Interviewer: The target is an acyl carrier protein from Myxococcaceae: MISLLASTEGRTSSAYSAEAAQHVGQRSINSVPHVCDIVKLVVKDHSGADFESITPEARLIEDLGMDYLDHIEFIMDLEDTFFIEIPDEEAEKIITVGDACDYVIESLPD

The starting nanobody, numbered sequentially, is: EVQLQASGGGFVQPGGSLRLSCAASGAIFRPIVEGWFRQAPGKEREFVSAIKNGPRETHYYADSVKGRFTISRDNSKNTVYLQMNSLRAEDTATYYCAWLIRLSDRPAYLYWGQGTQVTVSS

A model of the two together, with the target as the first chain:
């Protein structure tokens, strides 16, 4: 599949640059599909909130009803889902759904 | 290299049904997430449905499709299906399948291919 979004560094014209085409969409917030959509599934698991409530601005604890244990389990599930590391000092900075998306996007390979 | 192909789209009247298929090329193990997404021209992308594999398998549906769409998987064919019933004009979009897969010791990666067009019109 060819990504619906082009990289800001320009498009490759190669018909067989499948890795580049598939990978360009992973980091862009406007690609279809997008990594942040997967992050929202993990948020759903640990909050029980409706998908409509799970917006980038929603705060995991204050808005979506996670307690501290839920937040810890959410962070662990993100690590397991994406096979990344989220050190405690970084986990403390993940307040909103958008914060989680940003961290995962920055942690994934290009 | 993993490549995914969504198929099964077509032209259907409101109230009709279609079944989409997503097949992966190559031998791969069960992905972490197998998802369906859609986008209509000029609109934001929309999550549709997914299976997340873990200690427990969980199925997800966007509110707009819950009760009408059913996701399923056939592990013997390495294929995921989206059964779409009671279709409405607002379901018209290009549908994409995407799988989150970990290969080796690298972080997971989201793989996806060309979508399949679904058009619901009278």
């Amino acid at each position: 599949m060819i990504s619906l979004l082009a990289s800001t560094e320009g498009r490759t014209s190669s018909a067989y640059s499948a890795e580049a085409a598939q990978h360009v969409g992973q980091r862009s917030i406007n690609s279809v599909p997008h990594v942040c959509d997967i992050v929202k599934l993990v948020v759903k698991d640990h909050s029980g909130a409706d998908f409509e409530s799970i917006t980038p601005e929603a705060r995991l604890i204050e808005d979506l009803g996670m307690d501290y244990l839920d937040h810890i389990e959410f962070i662990m599930d993100l690590e397991d889902t994406f096979f990344i590391e989220i050190p405690d000092e970084e986990a403390e900075k993940i307040i909103t759904v958008g914060d989680a998306c940003d961290y995962v996007i920055e942690s994934l390979p290009d | 290299e993993v490549q995914l192909q969504a198929s099964g789209g077509g032209f259907v009247q409101p109230g009709g049904s279609l079944r989409l298929s997503c097949a992966a090329s190559g031998a791969i193990f069960r992905p972490i997430v197998e998802g369906w997404f859609r986008q209509a021209p000029g609109k934001e992308r929309e999550f549709v449905s997914a299976i997340k594999n873990g200690p427990r398998e969980t199925h997800y549906y966007a509110d707009s499709v819950k009760g009408r769409f059913t996701i399923s998987r056939d592990n013997s064919k390495n294929t995921v299906y989206l059964q779409m019933n009671s279709l409405r004009a607002e379901d018209t979009a290009t549908y994409y399948c995407a799988w989150l897969i970990r290969l080796s010791d690298r972080p997971a990666y989201l793989y996806w291919g060309q979508g399949t067009q679904v058009t619901v019109s009278s």

Designer: All structures and binding effects here are computed predictions rather than measurements.

Interviewer: What happens with V33I, L100M and Y111S?

Designer: The predicted effect is strongly negative. The binder's Ile33 adds target Leu41 to its Ile38 contact, while Met100 trades target Thr81 for Ile38. Position 111 has no steady contact either way. The longer side chains may displace the binder, whose Tyr60 leaves target Phe51. The starting design remains our reference.

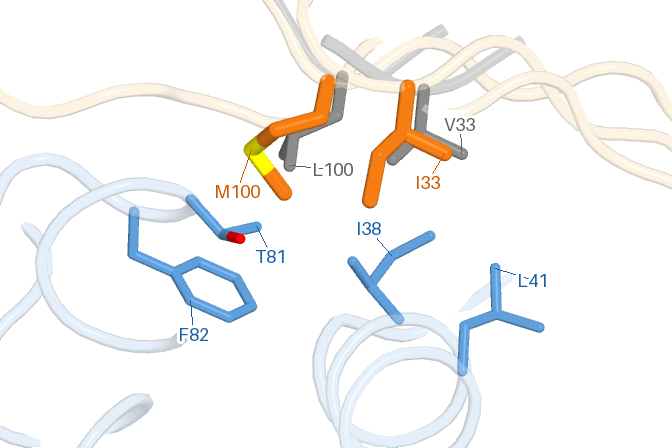
L100M and V33I near target Ile38, Leu41, Thr81 and Phe82, with old side chains gray, new ones orange and target residues blue. Dashes in these pictures mark polar contacts in a single prediction; the discussion ignores those that don't recur across predictions.

Interviewer: And K52N, L100V and P107I?

Designer: Strongly negative, with no reliable binding pose predicted. The binder's Lys52 forms salt bridges with target Asp45 and Asp77, which neutral asparagine cannot do. Its Leu100 and Pro107 also touch the target, so the blame may be shared.

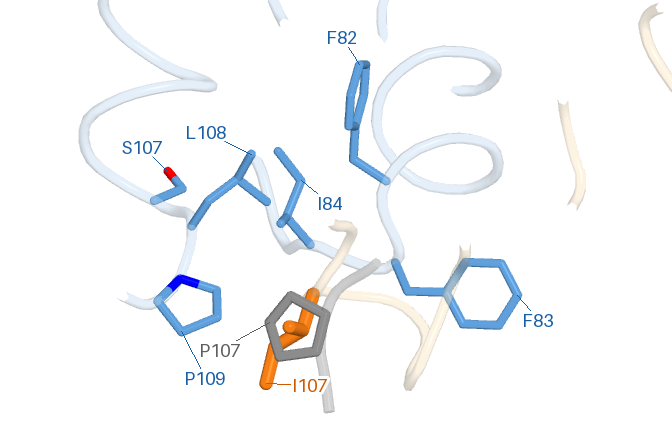
P107I laid onto the reference pose, near target Ile84 and Pro109.

Interviewer: What about R102W with Y111P?

Designer: The predicted effect is large and negative. The binder sits differently, with position 102 against target Leu108 instead of Phe83. Its Pro111 makes no steady contact, but could distort the end of the CDR3 loop.

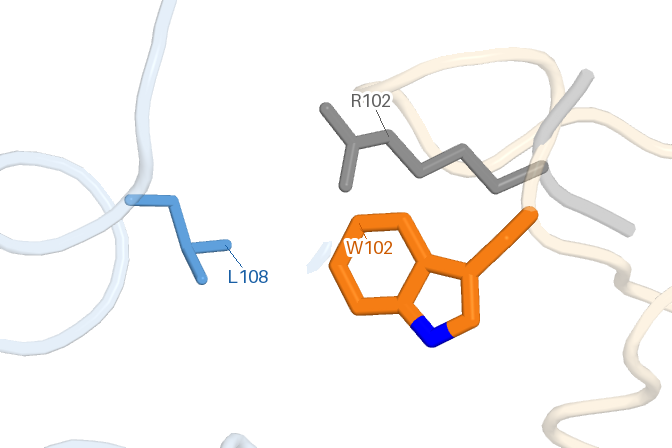
R102W near target Leu108, with the old binder laid onto the new pose.

Interviewer: What does I32T do?

Designer: Its predicted effect is positive, and this mutant becomes the reference. In CDR1, threonine keeps isoleucine's packing against target Thr81 and Phe83 and adds a hydrogen bond to the Thr81 backbone. That combination probably suits a site offering both polar and nonpolar surface. As the pose adjusts, binder Trp112 also gains a hydrogen bond to target Ser31.

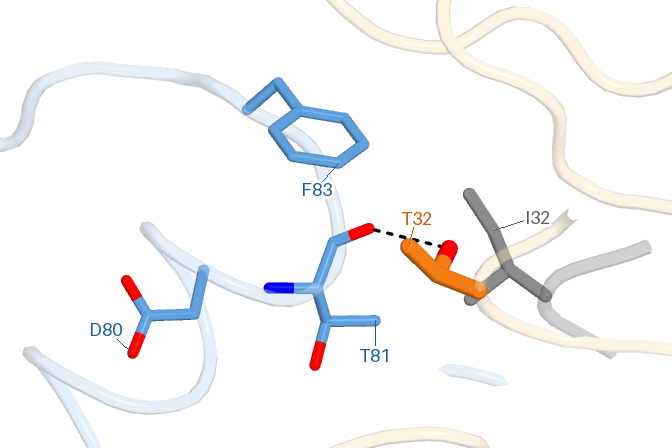
I32T near target Asp80, Thr81 and Phe83.

Interviewer: How about A50L, R102G and R106G?

Designer: Together they are positive in the prediction, and all three carry forward. In CDR2, leucine rests against target Leu41, which alanine only grazes, plausibly filling a hydrophobic gap. Both glycines merely brush target Phe83, which binder Arg30 now contacts. No single swap can take the credit.

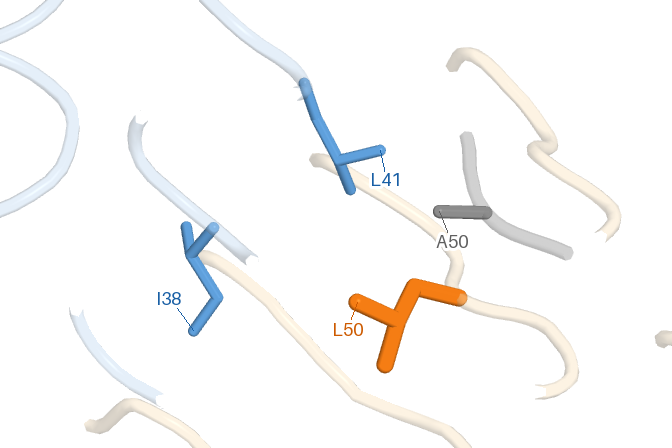
A50L near target Ile38 and Leu41.

Interviewer: And K52I alone?

Designer: The prediction is sharply negative, with no dependable pose. The binder's lysine lies against target Val42 while pairing with Asp45 and Asp77. Isoleucine offers hydrocarbon but no charge, suggesting that those salt bridges help anchor this reference.

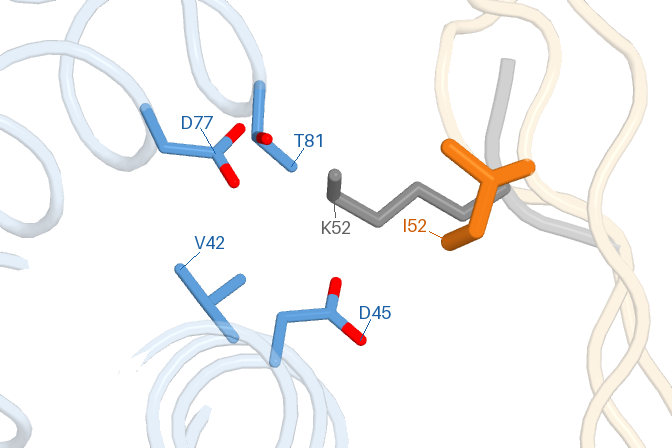
K52I laid onto the reference pose, near target Val42, Asp45 and Asp77.

Interviewer: What comes of T32H with Y109V?

Designer: A strongly negative predicted effect, and the binder cannot be placed with confidence. Histidine may not fit where threonine bonds to target Thr81, and valine lacks tyrosine's reach toward target Pro109 and Asp110. Either could matter.

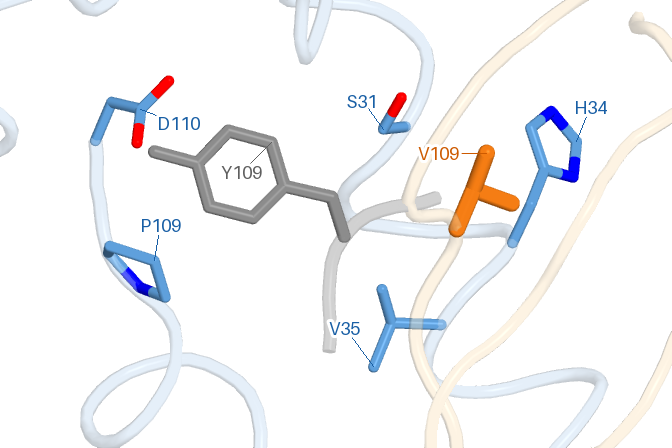
Y109V laid onto the reference pose, near target Pro109 and Asp110.

Interviewer: How does L110Y fare?

Designer: Its modelled effect is strongly negative. Both side chains touch target His34, but the pose shifts, breaking the bond from binder Trp112 to target Ser31 and drawing binder Leu100 off target Ile38. The ring may be too bulky beside this helix.

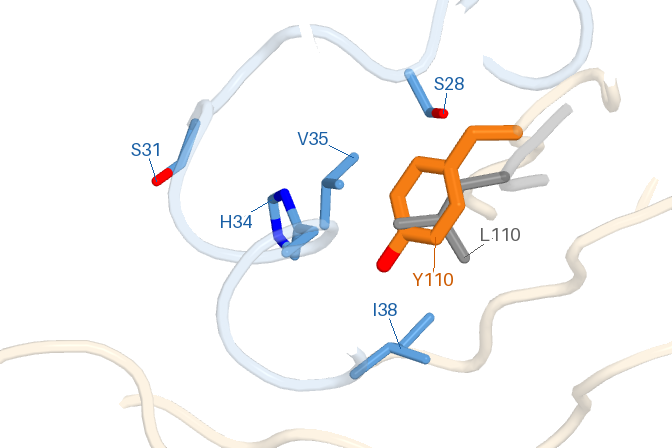
L110Y near target Ser31, His34 and Ile38.

Interviewer: And L110D?

Designer: Also strongly negative, with no trustworthy pose predicted. Aspartate puts a charge where leucine covers target His34, and burying it is probably costly. Both results suggest this position suits a medium-sized nonpolar side chain.

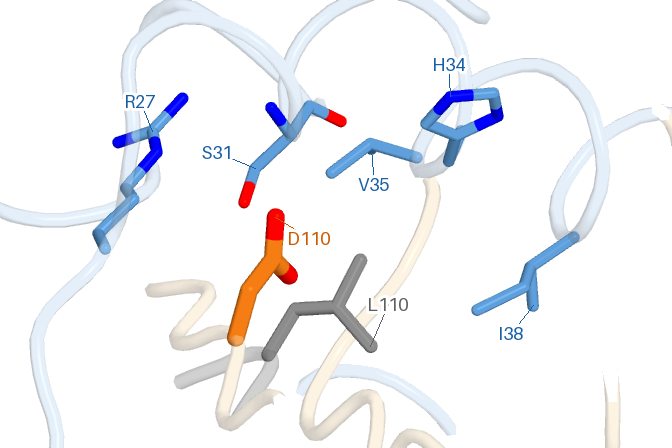
L110D laid onto the reference pose, near target His34 and Val35.

Interviewer: What about R30Y with K52T?

Designer: The pair has a large negative predicted effect. The binder's Tyr30 keeps the contact with target Phe83, but its Thr52 has no steady partner, and its Tyr60 loses a hydrogen bond to target Asp45. Losing lysine's salt bridges seems the likelier cause.

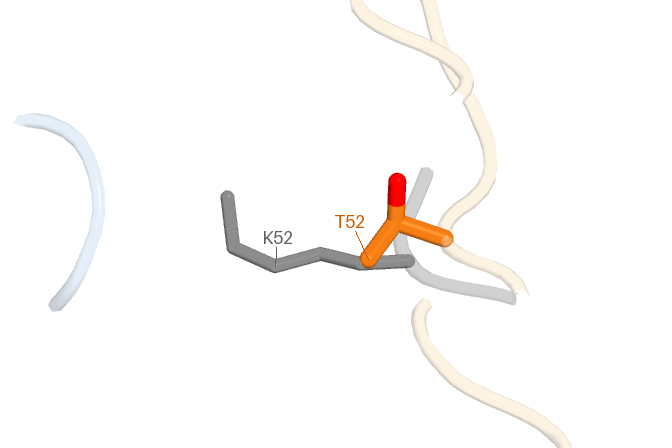
K52T, with the old binder laid onto the new pose and no target residue close enough to draw.

Interviewer: Take L100F, A108P and Y111H.

Designer: Their predicted effect is negative. The binder's Phe100 keeps target Phe82 but exchanges Ile38 and Thr81 for Phe83 and Leu108, while its His111 skims target Arg27. The backbone hydrogen bond from binder Ala108 to target Phe82 disappears, consistent with proline having no amide hydrogen.

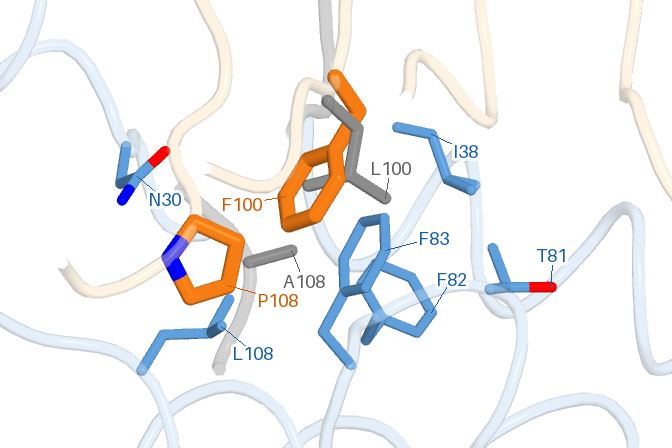
L100F and A108P near target Thr81, Phe82, Phe83 and Leu108.

Interviewer: What do R30F and P107I do?

Designer: The computed effect is strongly negative. The swapped positions still touch target Phe83 and Pro109, respectively, but binder Ala108 loses its backbone bond and binder Leu110 leaves target His34. Proline's rigidity at 107 may be holding CDR3 in shape.

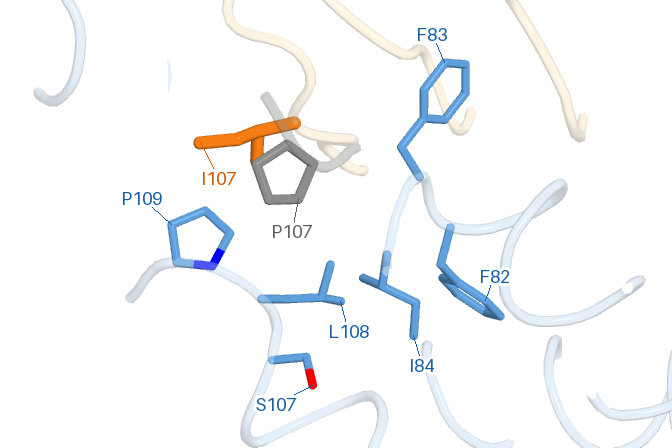
P107I near target Phe82, Phe83 and Pro109.

Interviewer: And P107W by itself?

Designer: That is negative in the prediction. Tryptophan reaches target Leu108 as well as Pro109, yet the backbone bond to target Phe82 goes again. The extra surface apparently does not make up for disturbing the loop.

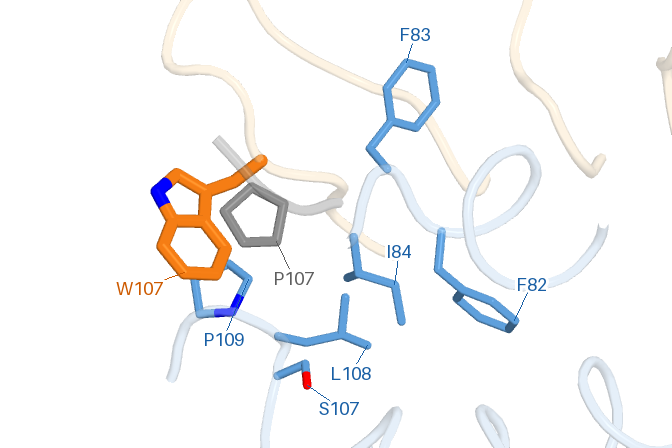
P107W near target Phe82, Leu108 and Pro109.

Interviewer: How about G102E with P107V?

Designer: The predicted effect is heavily negative. Glutamate lies against target Phe83 and valine retains target Pro109, but the same backbone bond breaks. That again points toward the missing proline, though adding negative charge near an acidic target could contribute.

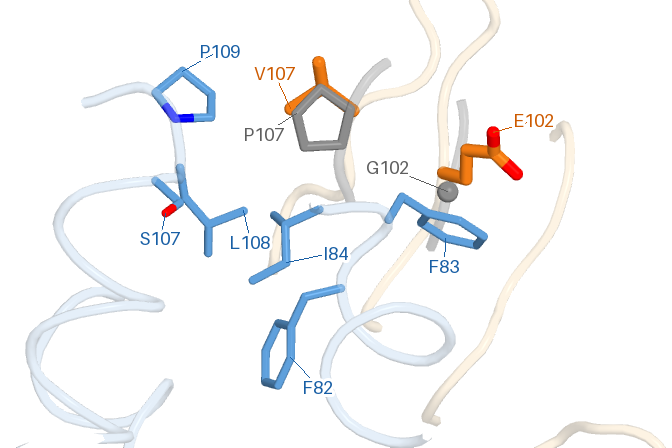
P107V and G102E near target Phe82, Phe83 and Pro109.

Interviewer: What happens with G102Q and Y109K?

Designer: They have a positive predicted effect, making this mutant the reference. Glutamine settles against target Phe83 without adding charge, and binder Pro107 regains target Ile84. Lysine gives up tyrosine's packing and only grazes target Pro109, though its charge may suit the acidic target. Their contributions cannot be separated.

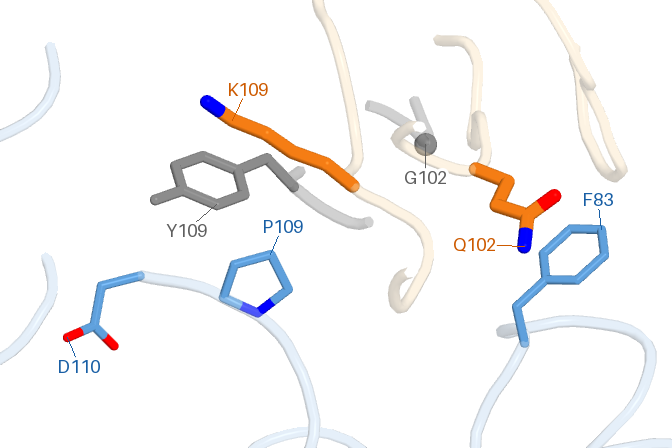
Y109K and G102Q near target Phe83, Pro109 and Asp110.

Interviewer: What does P31T change?

Designer: The predicted effect is about neutral, so the reference stands. Unlike proline, this CDR1 threonine touches target Met1 and forms a backbone hydrogen bond with it. A chain end may be too mobile to offer much benefit.

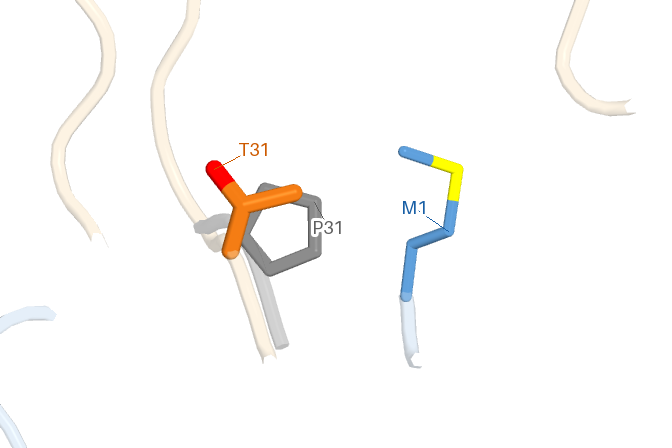
P31T near target Met1, with the old binder laid onto the new pose.

Interviewer: And L103V?

Designer: Essentially no change is predicted, and the swap is not kept. Neither side chain at this CDR3 position steadily touches the target.

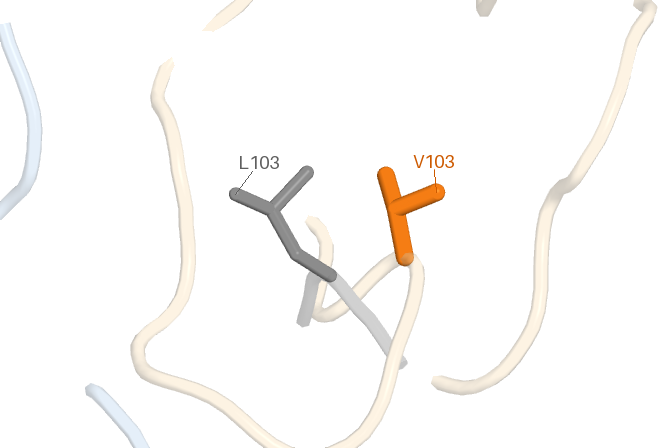
L103V, with the old binder laid onto the new pose and no target residue close enough to draw.

Interviewer: What about E34K, K52I and A108G?

Designer: The modelled effect is roughly neutral, leaving the reference unchanged. The binder's Ile52 trades its salt bridges for contact with target Leu41, its Gly108 keeps the backbone bond to target Phe82, and its Lys34 has no steady partner. The contacts do not explain why K52I is tolerated here; the accompanying swaps or the newer reference may compensate.

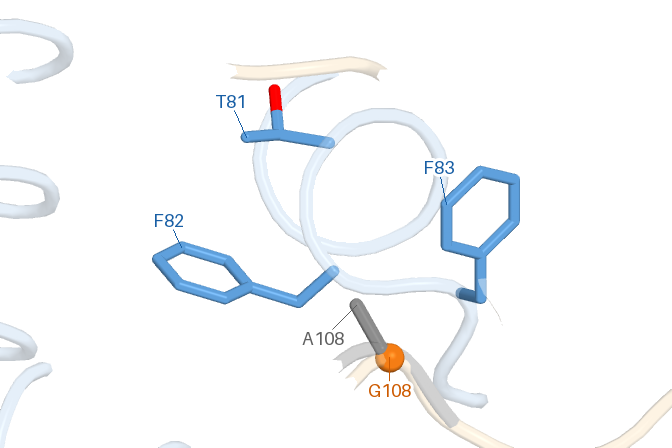
A108G near target Thr81, Phe82 and Phe83.

Interviewer: Which design comes out best overall?

Designer: The one carrying I32T, A50L, R102Q, R106G and Y109K, whose combined predicted effect against the start is strongly positive: EVQLQASGGGFVQPGGSLRLSCAASGAIFRPTVEGWFRQAPGKEREFVSLIKNGPRETHYYADSVKGRFTISRDNSKNTVYLQMNSLRAEDTATYYCAWLIQLSDGPAKLYWGQGTQVTVSS

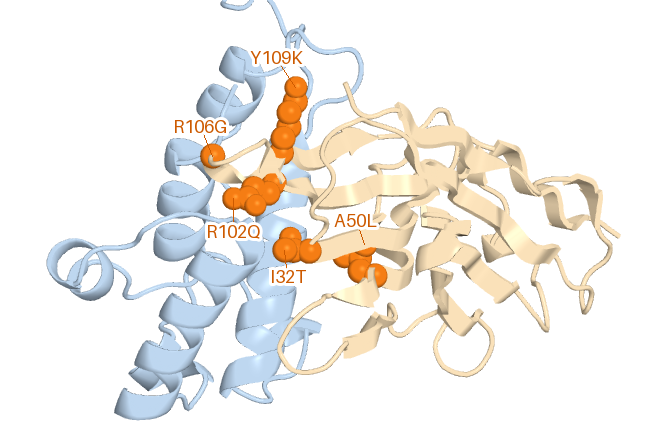
The final complex, with the target pale blue, the binder pale orange and side chains that differ from the start as orange spheres.

Interviewer: What does this target want from a binder?

Designer: Around target Thr81, Phe82 and Phe83, the predictions favor a small hydrogen-bonding threonine at binder position 32, leucine at 100 and, as part of a pair of swaps, glutamine at 102. They also favor proline at 107, next to a residue at 108 whose backbone can bond to target Phe82.

Along the target helix from His34 to Asp45, they favor binder Leu110 against His34, nonpolar Val33, Phe47 and Leu50 over target Ile38 and Leu41, and binder Lys52 bridging target Asp45 and Asp77. The binder's Tyr60 and Trp112 add hydrogen bonds, though neither is varied.

They disfavor bulk or negative charge at binder position 110, replacing Pro107 and, in most settings, removing the charge at 52. Larger side chains tend not to pay when their new contacts cost an existing hydrogen bond.